# Shaping a minibinder against a bacterial AAA family ATPase

The site on this bacterial AAA family ATPase poses a mixed chemical problem. A strand edge offers backbone hydrogen bonds, while the neighboring helices present hydrophobic side chains interspersed with positive charges. The starting design, a 75-residue minibinder, meets this surface with a strand and two helices.

Target sequence: MIILITGASHTGKTVLAQKLLEKYHYSYLSIDHLKMGLIRSGNTDLTPMDDDDTLTAYLWPIVREMIKTAVENDQNLIVEGC

Starting binder sequence: MKKKVTVKDLAEIEKAKDALYEAIDNGDWDVDLIEAFLKPASPNDVVIIIHVYEDENGKIRYAIEVRSLSYLEQQ

Predicted structure:
């Protein structure tokens, strides 16, 4: 099962994700952690200062394929991010 | 044969949504209510989307959608 939690960072979505994680013991994917991992490892020319539309266009195909892979492997996943 | 959310499953989801919204508004999470909400979903056929937003009065609100995996390919 896939649970996708979206919203602005000040809305408490990380707390919601943590409570669901503790109940169901699912794997957790933070889109912000993925973004910073790709930027800091030098695997993209993007920066944290790029506009939201540019960052979303780069990150969403990666996140979508990670979700599809989890489903293909019968894995449960909580995905949290903006 | 594809698993789909049934009429019974939809009624259980709506009841769980109401209880989930009340628990969140009070700052109290009831894990059994969350379980009742998620129980009808199939791992292979559905994505549960929880959109957290702030309304015009500054109150935190939750919109919950049950979508197919193919919905994500349209995004």

All structures and binding effects come from a computer model's assessment of the interface, not from measurement. Each variant is built on and compared with the current lead, the best design so far. Target residues are labeled as such, and all others belong to the binder.

## 1. V31I, H51N and I60Q

V31I, H51N and I60Q leave computed binding about level, so the starting design remains the lead. On the binder's second helix, I31 reaches beyond target K23 to target L20 and Y24. N51 preserves the hydrogen bond to target T6, while Q60 largely gives up the packing against target T11. The gain and loss may offset each other.

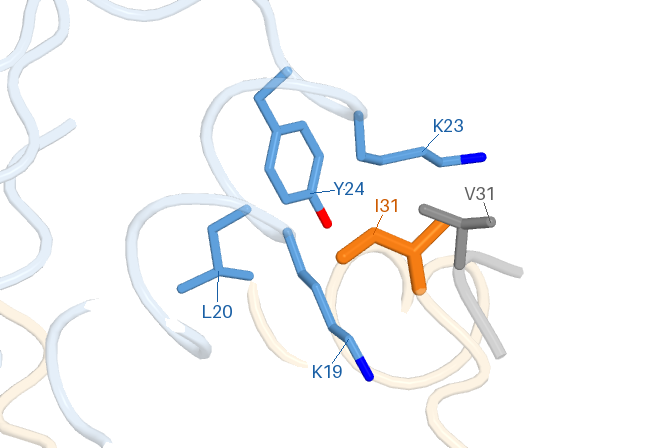
V31I beside target K19, L20, K23 and Y24, with the old side chain gray, the new one orange and target residues blue. Only one of the repeated predictions is pictured each time, with dashes for its possible hydrogen bonds; the text goes by what most predictions agree on, which may be fewer bonds.

## 2. W29E and V52P

The pair W29E and V52P is expected to hurt and is dropped. Loop residue 29 loses its contact with target L16. In the binder's first strand, proline lacks an amide hydrogen and forfeits the backbone pairing with target T6, although it gains a hydrogen bond to target T11. Neither loss is tested alone.

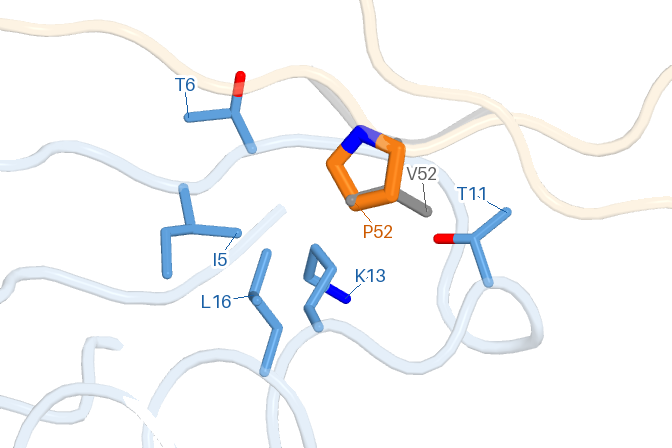
V52P with target I5, T6, T11, K13 and L16.

## 3. W29E, V31F and N44F

With W29E, V31F and N44F, computed binding goes up, and this variant becomes the current lead. Whereas V31 touches only target K23, F31 lies across target K19, L20 and K23, where leucine and the lysine methylene groups can accommodate a ring. Loop residues E29 and F44 make no lasting contact, so F31 is a plausible, though unisolated, source of the gain.

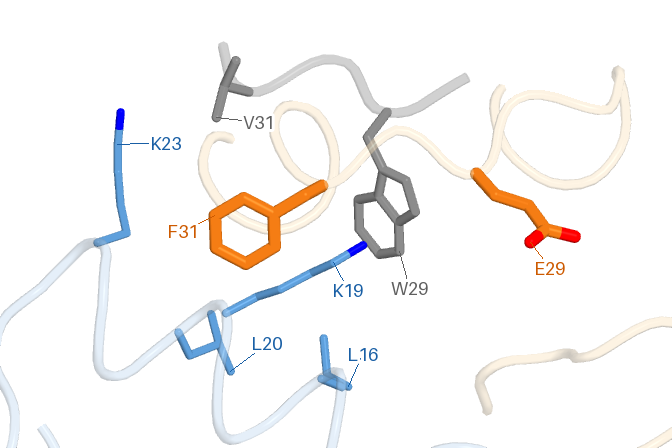
V31F and W29E near target L16, K19, L20 and K23, with the old binder overlaid on the new pose.

## 4. S42Y, V47F and E73D

S42Y, V47F and E73D make no appreciable difference to the score and are not kept. Y42 settles against target M1, F47 extends its packing from target I2 to L4, and D73 retains the salt bridge to target K68. The added contact brings no evident benefit.

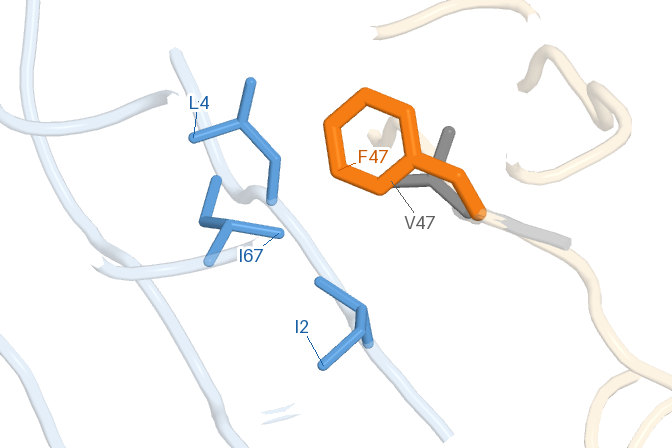
V47F with target I2, L4 and I67.

## 5. M1L and E54V

The calculation is indifferent to M1L and E54V, and the current lead stands. The binder's first residue loses a backbone hydrogen bond to target D74, and V54 cannot reproduce the glutamate's hydrogen bond to target H10. Both bonds appear dispensable here.

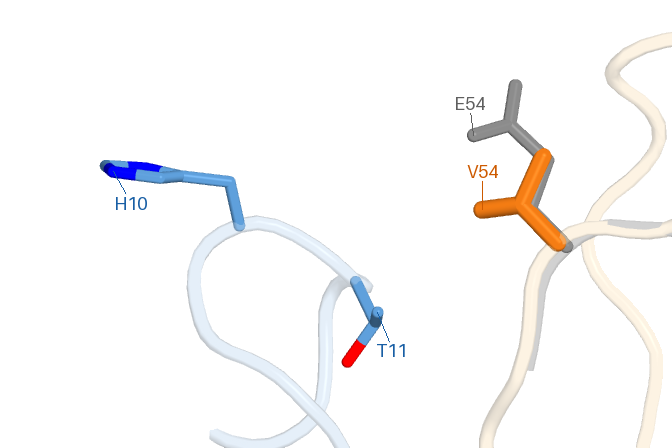
E54V near target H10 and T11.

## 6. E35Q, L38A and I48G

Together, E35Q, L38A and I48G are expected to reduce affinity, and they are discarded. Q35 loses the salt bridge to target K23, while shortening residues 38 and 48 removes their packing against target M1 and I3. G48 keeps its backbone pairing, but the binder shifts and F31 leaves the target helix. Strand pairing may therefore need side-chain support to hold the binder in position.

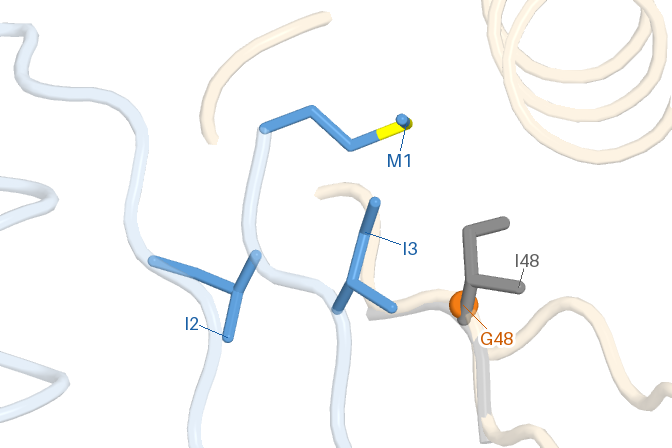
I48G with target M1, I2 and I3.

## 7. K2S and H51N

K2S with H51N is favored by the calculation, and both substitutions enter the current lead. S2 forms a backbone hydrogen bond to target D74, which K2 only grazes, and binder M1 now rests against that aspartate. N51 hydrogen-bonds to target T6, as histidine does. H51N also occurs in the neutral first variant, which hints at a role for S2, but the accompanying substitutions differ.

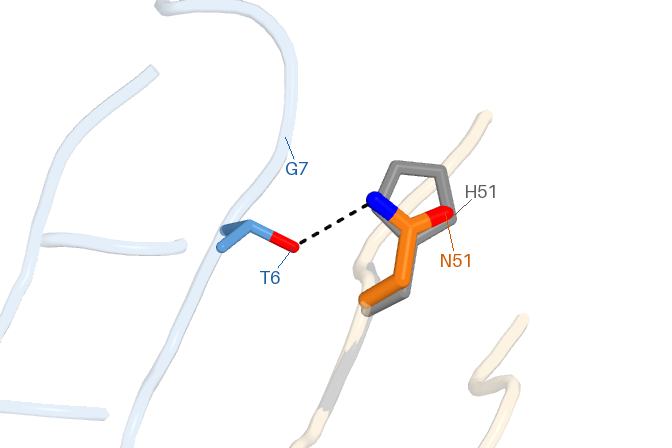
H51N beside target T6 and G7.

## 8. K39Y and I50R

After K39Y and I50R, computed binding goes down sharply, and neither is kept. The model cannot place this binder reliably, so its contacts are unknown. In the current lead, K39 makes a backbone hydrogen bond to target Y24, and I50 pairs with the backbone of target L4 and T6. Arginine may bury a charge near the hydrophobic target I3 and L16, although Y39 could also contribute.

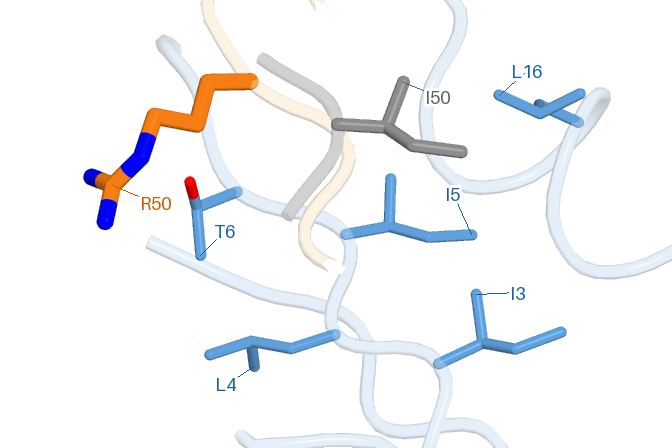
I50R with target I3, L4, I5, T6 and L16.

## 9. N51Q and V52H

The variant carrying N51Q and V52H is inferior by the score and is set aside. Q51, longer by one methylene, loses the hydrogen bond to target T6. H52 adds backbone pairing with target A8 and packing against target G12 and L16. The lost bond, or the cost of enclosing a polar ring, may outweigh these additions.

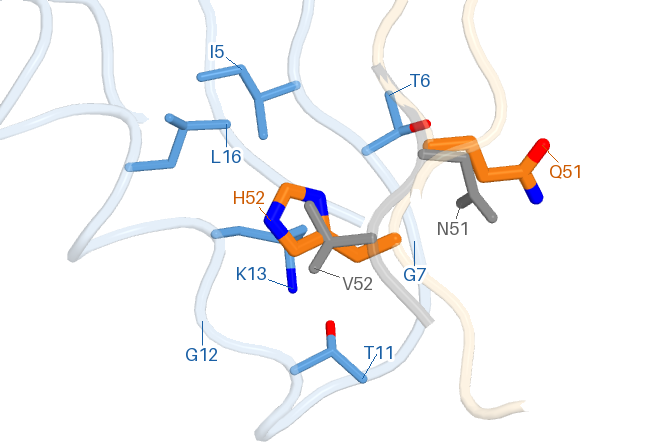
V52H and N51Q near target T6, G7, T11, G12, K13 and L16.

## 10. E35Q and F44A

E35Q and F44A are disfavored by the calculation, leaving the current lead in place. Neutral Q35 still touches target Y24 but loses its hydrogen bond there and its salt bridge to target K23. F44 has little direct contact to lose, yet nearby V46 stops pairing with target I2, so either substitution could be responsible.

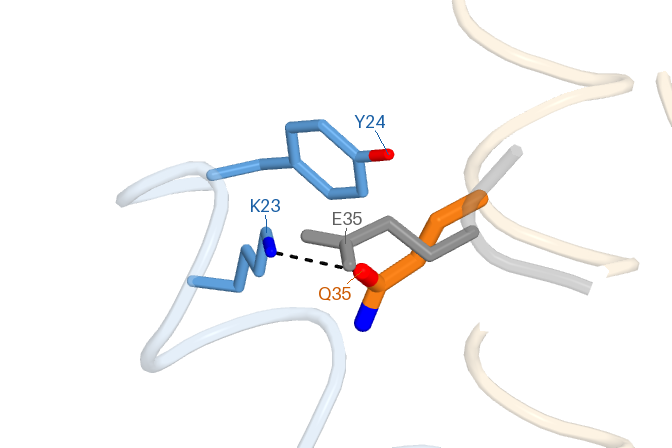
E35Q beside target K23 and Y24.

## 11. E35Y, L38W and V47Y

Combining E35Y, L38W and V47Y is expected to hurt severely, and the variant is rejected. No dependable bound arrangement emerges. In the current lead, L38 fits among target M1, I3, L20 and Y24, a space that may be too small for tryptophan. Y35 also removes the charge facing target K23. Position 47, against target I2, is less suspect because it accepts a ring in variant 4.

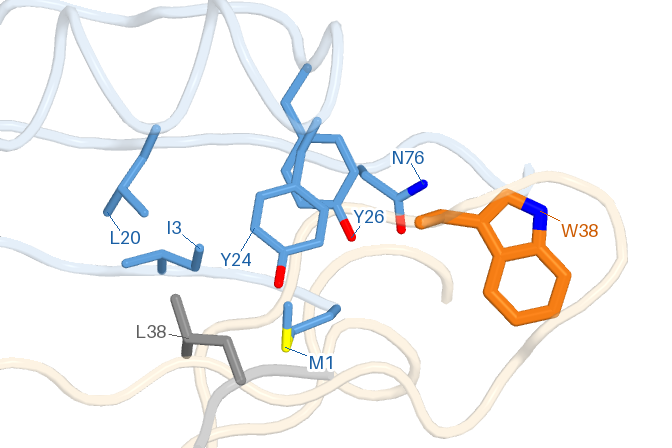
L38W, overlaid on the earlier design's pose, among target M1, I3, L20, Y24, Y26 and N76.

## 12. I34L and E73W

I34L and E73W are expected to enhance affinity, and both are carried forward. On the binder's third helix, E73 only brushes target K68 in the preceding lead, whereas W73 lies against target R64, I67 and K68. An indole suits such a patch of aliphatic carbon and cationic groups. L34 makes only marginal contact, but I50 regains packing against target I3 and L16, so the benefit may be shared.

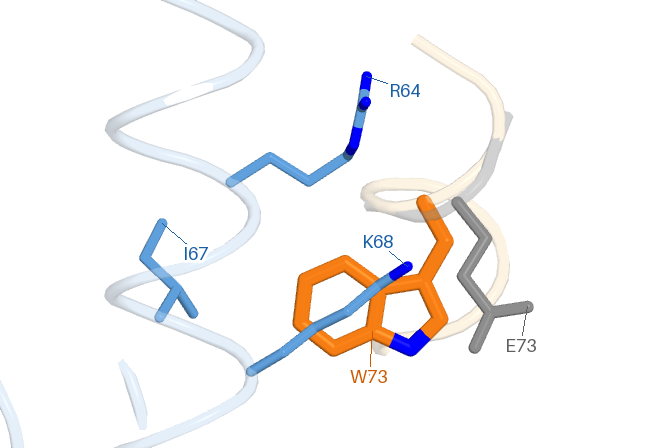
E73W with target R64, I67 and K68.

## 13. K3S and E54V

With K3S and E54V, computed binding goes down, and the current lead is retained. Neither position holds a persistent target contact before or after, and E54V is part of the neutral fifth variant. The contacts do not explain this result.

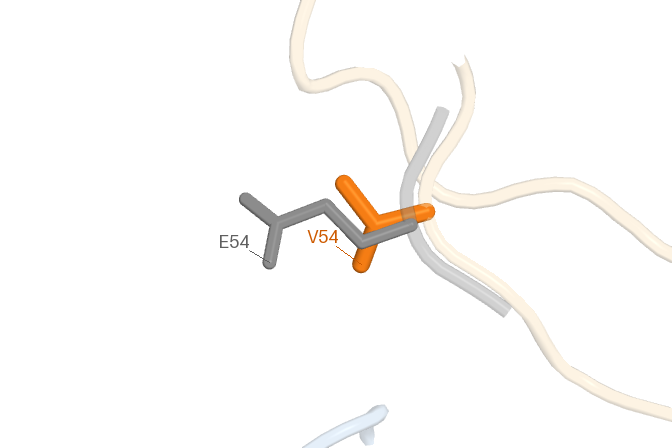
E54V, with no target residue near enough to be drawn.

## 14. N51I and V52A

N51I plus V52A is inferior by the score and goes no further. I51 touches target T6, but its side chain cannot hydrogen-bond to it. A52 keeps the backbone pairing yet no longer reaches target K13. As in variant 9, the effects of these neighboring positions cannot be separated.

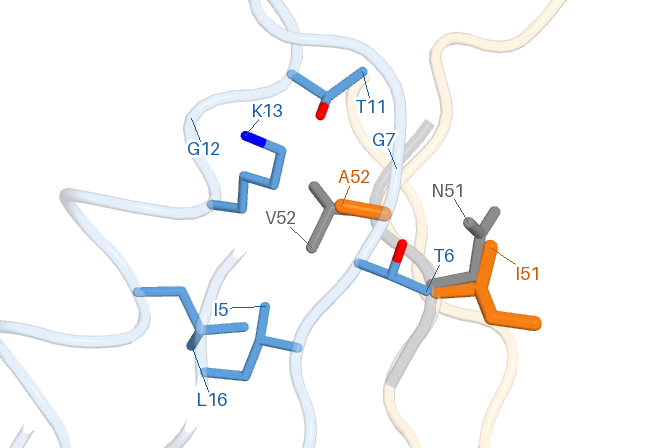
V52A and N51I near target I5, T6, T11, K13 and L16.

## 15. F31E and P40L

F31E and P40L are expected to leave affinity about the same and are not adopted. E31 trades packing against target K19 and L20 for a salt bridge to target K23, while E35 loses its own bridge to that lysine. L40 stays clear of the target. New packing by V47 and L72 against target L4 may help to balance the losses.

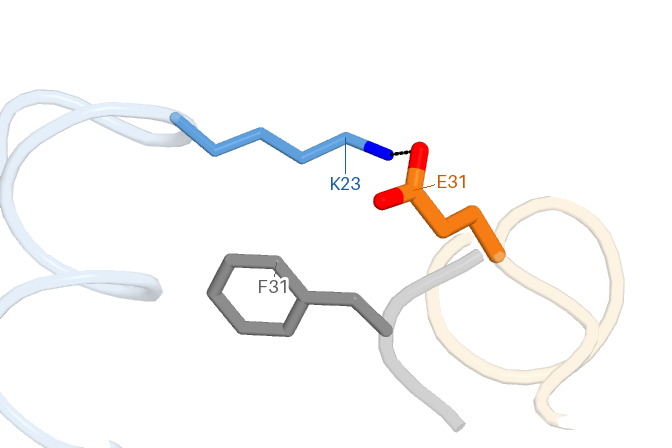
F31E beside target K23, with the old binder superposed on the new pose.

## 16. P43E, V52P and W73D

P43E, V52P and W73D are neither favored nor disfavored by the calculation, so the current lead is unchanged. P52 again exchanges pairing with target T6 for a hydrogen bond to target T11, and N51 also loses its bond to target T6. D73 replaces aromatic packing with a salt bridge to target K68, while E43 makes no stable contact. That bridge and new packing by F31, V46 and V47 may compensate.

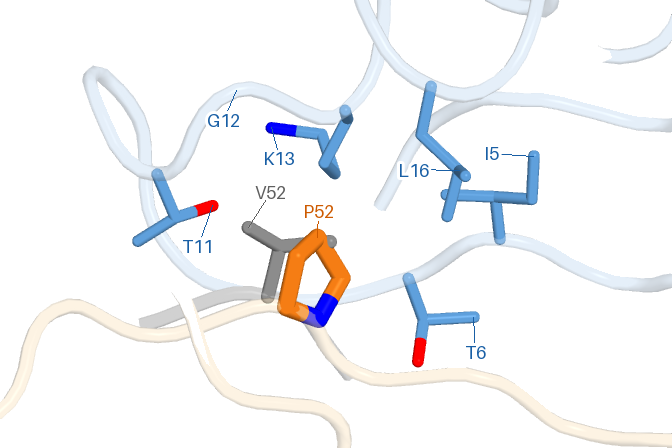
V52P with target I5, T6, T11, G12, K13 and L16.

## The resulting design and the target's preferences

The best design overall is variant 12, which carries K2S, W29E, V31F, I34L, N44F, H51N and E73W. It is far superior to the starting design by the score, and its interface is predicted with moderate confidence.

Final binder sequence: MSKKVTVKDLAEIEKAKDALYEAIDNGDEDFDLLEAFLKPASPFDVVIIINVYEDENGKIRYAIEVRSLSYLWQQ

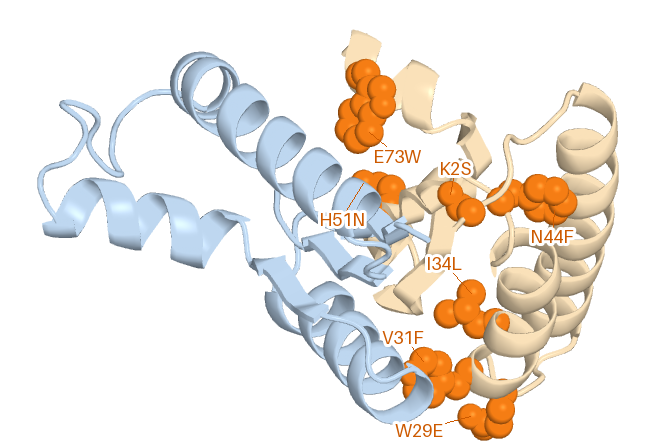
The final complex, with the target pale blue, the binder pale orange and side chains that differ from the start shown as orange spheres.

The predictions favor a binder strand, residues 46 to 52, paired with the backbone of target I2, L4 and T6 and supported by aliphatic side chains at 38, 48 and 50. They also favor a hydrogen-bonding asparagine or histidine at 51 beside valine at 52, although one combination tolerates proline at 52 and the loss of both positions' bonds to target T6.

On one flank, the calculation favors phenylalanine at 31 against target K19 and L20, with E35 supplying a negative charge near target K23. On the other, it favors tryptophan at 73 against target R64, I67 and K68. At either aromatic position, an acidic residue that reaches a target lysine performs comparably in the combinations tested. Serine at 2 may add a peripheral anchor at target D74.

The changes predicted to be best avoided are arginine at 50, much smaller or larger residues at 38, glycine at 48 and loss of the charge at 35. Each is inferred from variants with several substitutions.